# Fitting a nanobody to the helical face of ZapA

A lone histidine sits among the lysines, leucines and aromatic rings of the surface we are looking at. That surface belongs to our target, the cell division protein ZapA from Arcicella.

Target sequence: MDKKIPCNIIVGTEAFSLSAANELEEEIVRKSAKLINEKMQHYQQKNGIKSTQRLLALAALDFVMSNLKFDLQHTDLQESVFDKVVELEKMIDHITTEFQ

Starting nanobody: QVQLVESGGGLAKPGGSLRLSCVATGTAVSINDVGWYRQAPGKDRELVAEIFASGLAIYADSVKGRFTISRDDAKNAVYLQMSDLKSEDTAVYYCNIDDWGGNRYSTLPDSYWGQGTRVTVSS

Positions run sequentially along each chain, without antibody numbering. Every structure and every verdict on binding here is computed, not measured. We begin with a design that the model cannot confidently place on the target, and compare each variant with the current lead.

## 1. Positions 52 and 98

F to W at position 52 in CDR2, with D to G at position 98 in CDR3, loosens the binder's predicted hold. One ring grows and an acid disappears, but neither design docks reliably, so contacts offer no explanation.

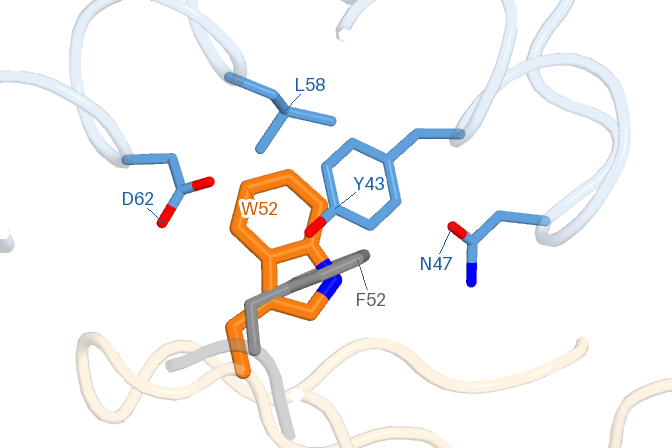
F to W at 52, overlaid near target Y43, N47, L58 and D62, with the old side chain gray, the new one orange and target residues blue. Throughout, dashed lines are the polar contacts of just the one model drawn; the discussion ignores those that don't recur across predictions.

## 2. Positions 58, 100 and 109

Carrying I to L at position 58, W to L at position 100 and P to V at position 109, the binder is impaired in predicted binding. Its placement stays uncertain, and we keep the starting design.

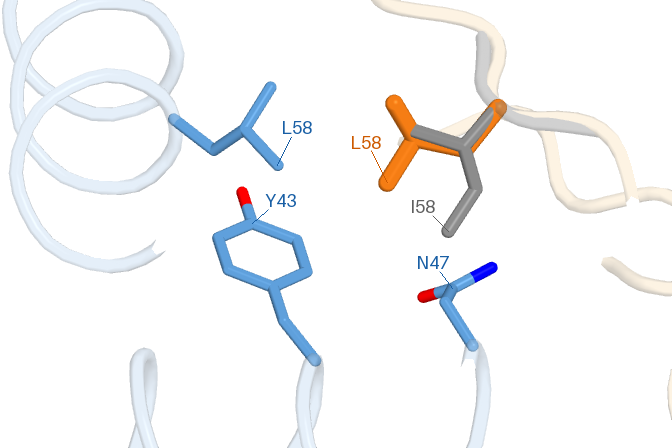
I to L at 58, overlaid near target Y43, N47 and L58.

## 3. Positions 106 and 109

With S to H at position 106 and P to F at position 109, predicted binding worsens. These bulkier CDR3 side chains still leave us no dependable interface to interpret.

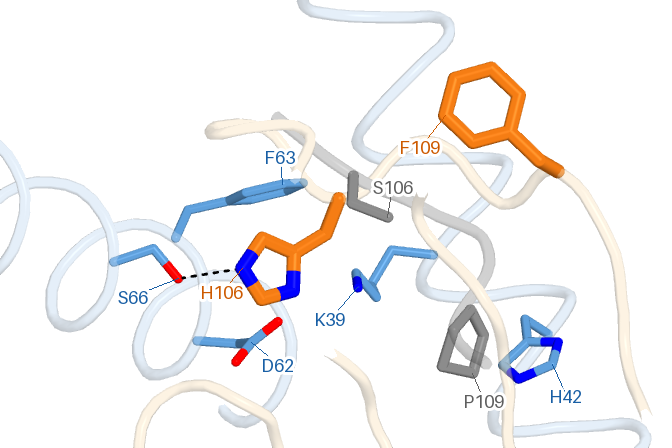
S to H at 106 and P to F at 109, near target K39, H42 and F63.

## 4. Positions 96 and 108

N to D at position 96, with L to K at position 108, tightens the modelled hold. Now we have an interface. In CDR3, D96 forms a salt bridge with target K46, while K108 finds no lasting partner. The charge pair is a plausible cause, though the substitutions arrive together. Both go into the new lead.

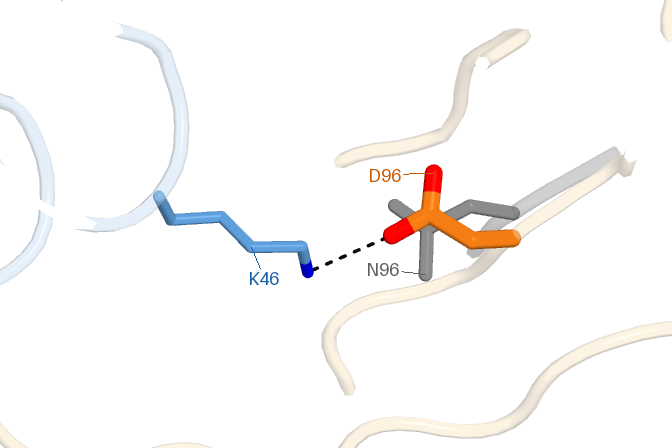
N to D at 96, beside target K46.

## 5. Position 106

Carrying S to E at position 106, the binder is about unchanged in predicted binding. Either residue makes a backbone hydrogen bond to target K39. Binder E50 gains a hydrogen bond to target N47, without clear benefit, and the lead stays.

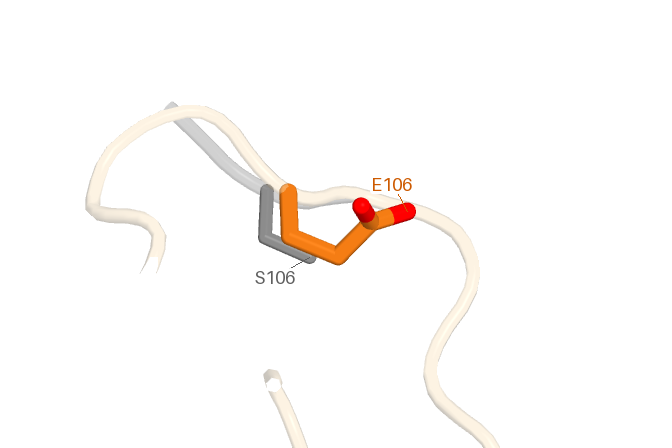
S to E at 106, with no target residue close enough to draw.

## 6. Positions 104 and 109

With R to Y at position 104 and P to F at position 109, predicted binding worsens sharply. In the lead, R104 lies against target S66 and F70 and hydrogen-bonds to N67, while the binder's P109 rests on target H42. The variant has no reliable placement, and either substitution could be responsible.

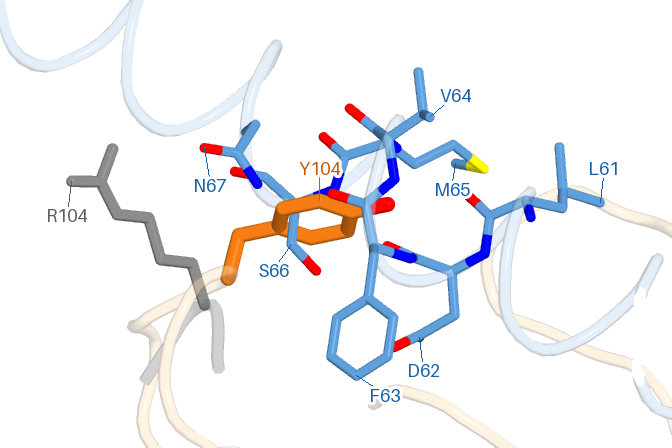
R to Y at 104, overlaid on the lead's pose near target F63, S66 and N67.

## 7. Positions 53 and 100

A to R at position 53, with W to Y at position 100, tightens the predicted hold. The small CDR2 alanine only grazes target M65 and K69. Arginine reaches target D62 and forms a salt bridge, despite the like charge of target K39 nearby. Y100 merely brushes target K39, H42 and Y43, whereas tryptophan sat firmly against the first two.

Elsewhere, binder Y105 meets target N67, and binder D33 comes near the like-charged D62. I suspect the salt bridge drives the gain, but it isn't isolated. We carry both substitutions forward.

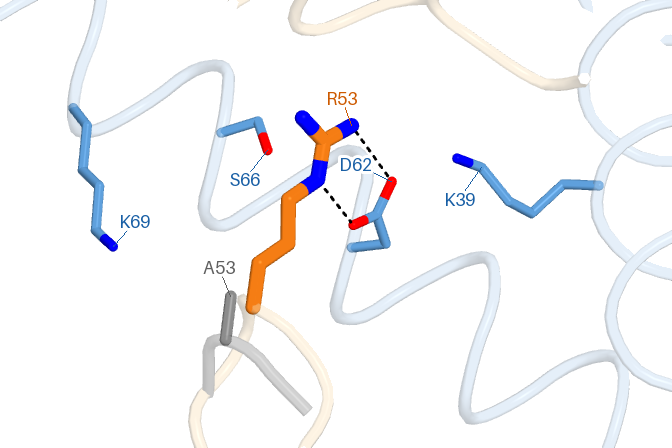
A to R at 53, near target K39, D62 and S66.

## 8. Position 54

Carrying S to T at position 54, the binder is essentially unchanged in modelled binding. Serine touches target L61, and threonine, with its extra methyl, also reaches D62 and M65. Binder K108 gains a salt bridge with target E38, and binder D33 eases away from D62. These apparent gains don't register, so we keep serine.

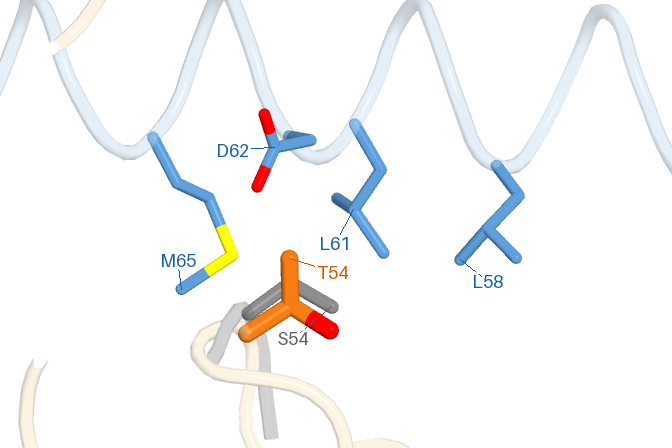
S to T at 54, near target L61, D62 and M65.

## 9. Positions 104 and 109

With R to L at position 104 and P to S at position 109, predicted binding falls steeply. The docking becomes uncertain. Leucine cannot supply arginine's hydrogen bond to target N67, and serine lacks the rigid ring that meets target H42. Again, we can't separate the two losses.

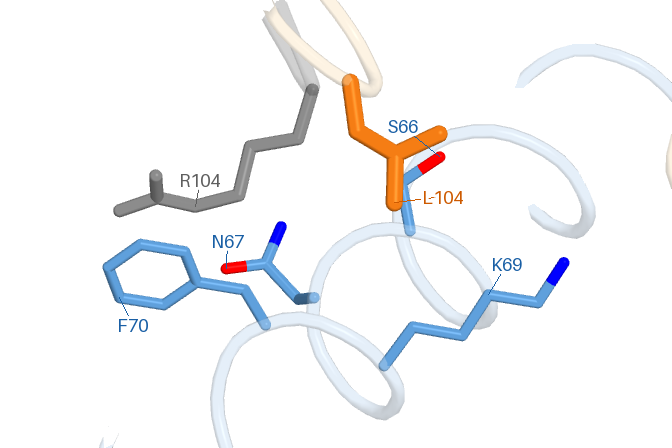
R to L at 104, overlaid on the lead's pose near target S66, N67 and F70.

## 10. Position 106

S to E at position 106, tried on the current lead, tightens the computed hold. Recall that it was neutral before positions 53 and 100 changed. The backbone hydrogen bond to target K39 is the same as with serine, so the contacts don't explain the gain. E106 joins the lead.

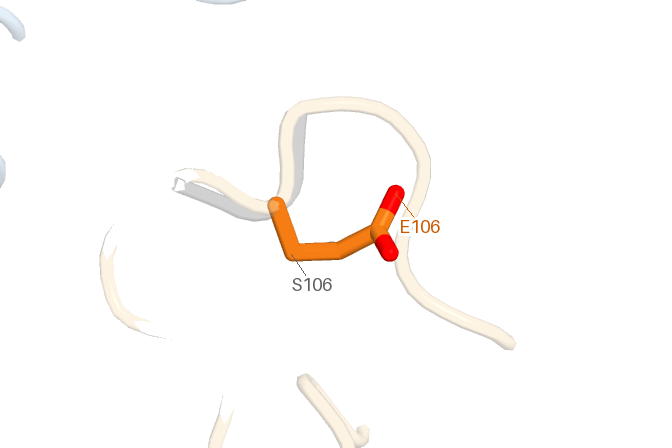
S to E at 106, with no target residue within drawing range.

## 11. Positions 50, 54 and 100

Carrying E to Y at position 50, S to Y at position 54 and Y to Q at position 100, the binder is severely impaired in predicted binding. Y50 now presses on target K46 and N47, and Y54 adds target M65 to L61. Q100 only skims target K39 and D62.

Look at the neighbours, though. The binder's framework Y37 loses target K46 and N47, and its F52 loses N47. The new rings may be displacing useful contacts.

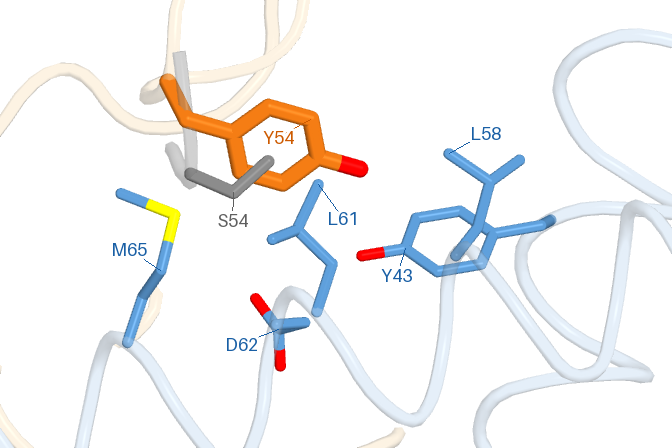
S to Y at 54, near target L58, L61 and M65.

## 12. Positions 53 and 96

With R to S at position 53 and D to N at position 96, predicted binding deteriorates badly. We have removed the charges that pair with target D62 and K46, along with arginine's hydrogen bond to target S66. The model can no longer settle the binder, which suggests that at least one of these residues anchors it.

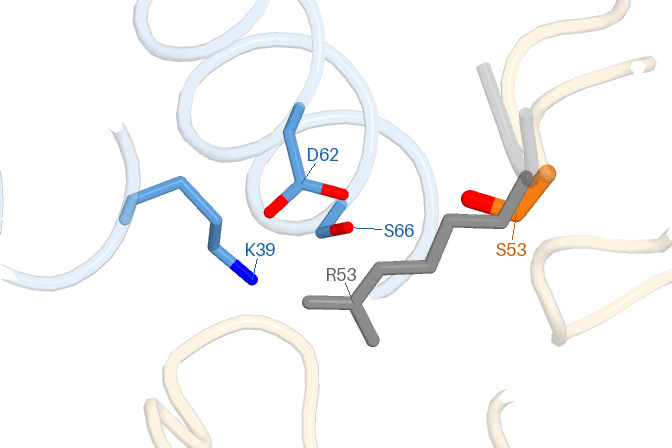
R to S at 53, overlaid on the lead's pose near target K39, D62 and S66.

## 13. Position 52

F to H at position 52 leaves the predicted hold far looser. Phenylalanine nestles among target Y43, N47 and L58. The smaller, more polar histidine instead meets target L61 and hydrogen-bonds to D62.

Binder R53 loses its salt bridge with D62, and binder Y37 its hydrogen bond to N47. New links from binder D33 to target Y43 and binder E50 to target K46 don't compensate. This largely hydrophobic patch seems to suit phenylalanine, so we keep it.

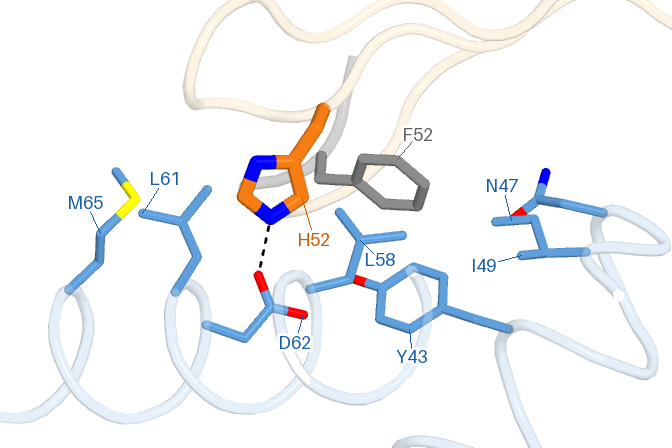
F to H at 52, near target Y43, N47, L58 and D62.

## 14. Positions 30, 98 and 100

Carrying S to R at position 30, D to W at position 98 and Y to F at position 100, the binder is greatly impaired in modelled binding. No trustworthy pose remains. In the lead, CDR1's S30 and CDR3's Y100 touch the target only lightly, but D98 hydrogen-bonds to target H42 and forms a salt bridge with K46. Losing that acid is my main suspect, though unproven.

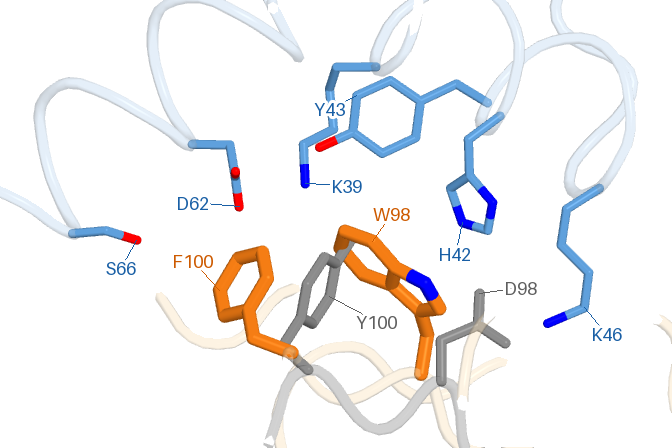
D to W at 98 and Y to F at 100, overlaid on the lead's pose near target K39, H42 and K46.

## 15. Positions 54, 100 and 105

With S to T at position 54, Y to W at position 100 and Y to W at position 105, predicted binding improves. T54 again extends from target L61 to D62 and M65. The restored W100 lies firmly against target K39, H42 and Y43. W105 gives up tyrosine's hydrogen bond to target N67, but stays against F63 and N67 and reaches L35.

Broader nonpolar coverage probably helps, though we can't divide the credit. All three enter the lead.

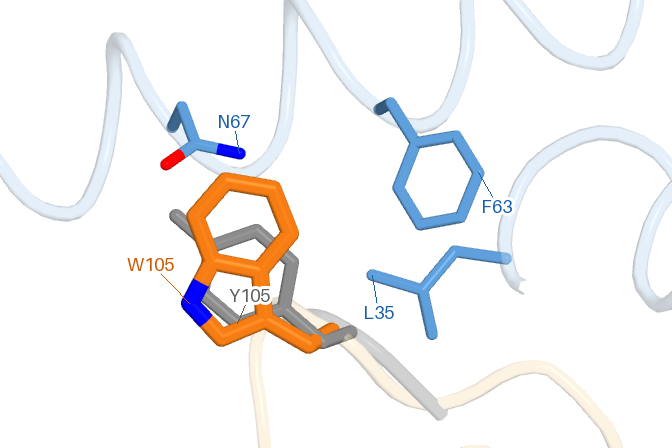
Y to W at 105, near target L35, F63 and N67.

## 16. Positions 52, 108 and 109

F to S at position 52, K to Q at position 108 and P to Q at position 109 leave the predicted hold much looser. The placement turns uncertain. K108 only brushes target E38, so the likelier costs are the rings, F52 against target Y43, N47, I49 and L58, and P109 against target H42.

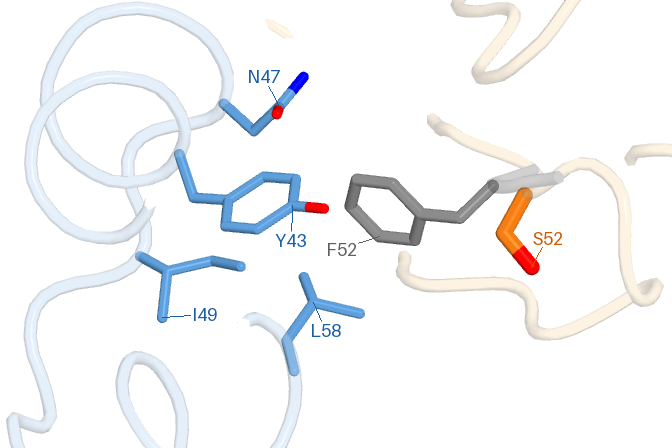
F to S at 52, overlaid on the lead's pose near target Y43, I49 and L58.

## 17. Positions 52, 53 and 109

Carrying F to W at position 52, R to N at position 53 and P to T at position 109, the binder is heavily impaired in predicted binding. It no longer docks convincingly. Tryptophan may crowd phenylalanine's niche, asparagine cannot form the salt bridge with target D62, and the proline at target H42 is gone. Any of these could matter.

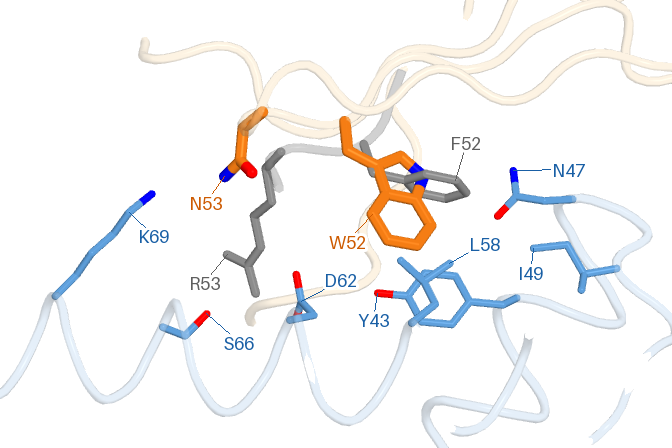
F to W at 52 and R to N at 53, overlaid on the lead's pose near target Y43, L58 and D62.

## 18. Positions 58 and 107

With I to P at position 58 and T to V at position 107, computed binding worsens greatly. The pose becomes unreliable. Binder I58 normally touches target I49, and proline may distort the CDR2 backbone. Binder T107 sits among target L35, E38, K39 and F63 and hydrogen-bonds to E38. Valine has a similar shape but no hydroxyl, another possible cost.

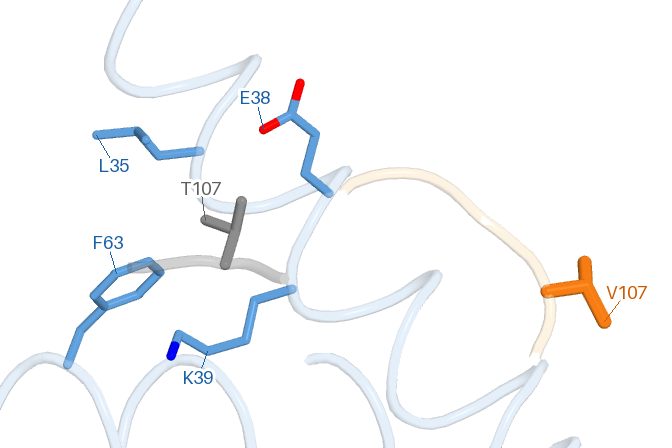
T to V at 107, overlaid on the lead's pose near target L35, E38, K39 and F63.

## 19. Position 54

T to S at position 54 leaves the predicted hold far looser. The whole binder shifts. Serine gives up target L61, hydrogen-bonds to D62, touches M65 and S66, and makes a backbone hydrogen bond to K69. Binder D33 gains a salt bridge with target K39 but approaches the like-charged D62. Binder Y37 loses its bond to the backbone of target K46, and F52 leaves N47.

These two residues were about equivalent in variant 8, so the methyl seems to matter only in the later background. T54 stays.

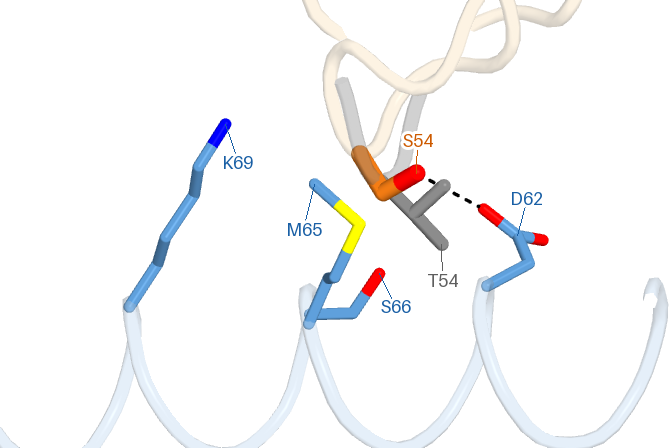
T to S at 54, overlaid near target D62, M65, S66 and K69.

## What this target wants

Variant 15 is the best design overall. It is predicted to bind far better than the start, with a moderately confident interface.

Final sequence: QVQLVESGGGLAKPGGSLRLSCVATGTAVSINDVGWYRQAPGKDRELVAEIFRTGLAIYADSVKGRFTISRDDAKNAVYLQMSDLKSEDTAVYYCDIDDWGGNRWETKPDSYWGQGTRVTVSS

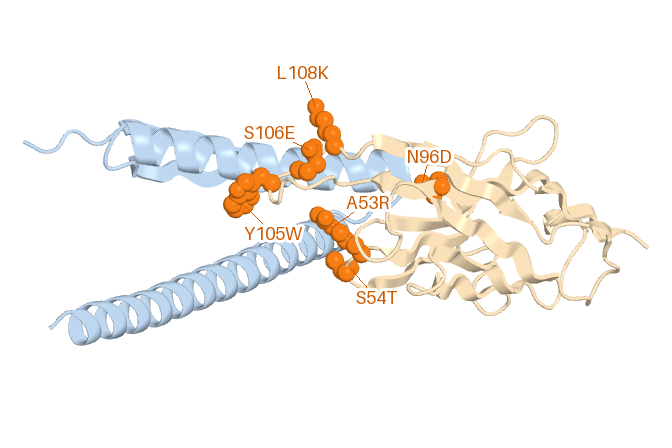
The final complex, with the target pale blue, the binder pale orange and side chains that differ from the start as orange spheres.

The predictions favor complementary charges. Binder acids at 96 and 98 meet target K46, which the framework's Y37 and W113 also touch, and an arginine at 53 meets target D62.

Around those pairs, they favor close nonpolar contact. That means phenylalanine at 52 against target Y43, I49 and L58, threonine at 54 by L61 and M65, and tryptophans at 100 and 105 over H42 and F63 respectively. They also favor keeping the binder's R104 for target N67, T107 for E38 and P109 for H42, although those were only changed alongside other residues. Glutamate at 106 helps in one background, for no visible reason.

The models discourage removing the paired charges, putting a polar residue at 52, or accepting new contacts at the expense of established ones. And since positions 54 and 106 each give different answers in different backgrounds, a neutral substitution deserves another try once other positions have changed.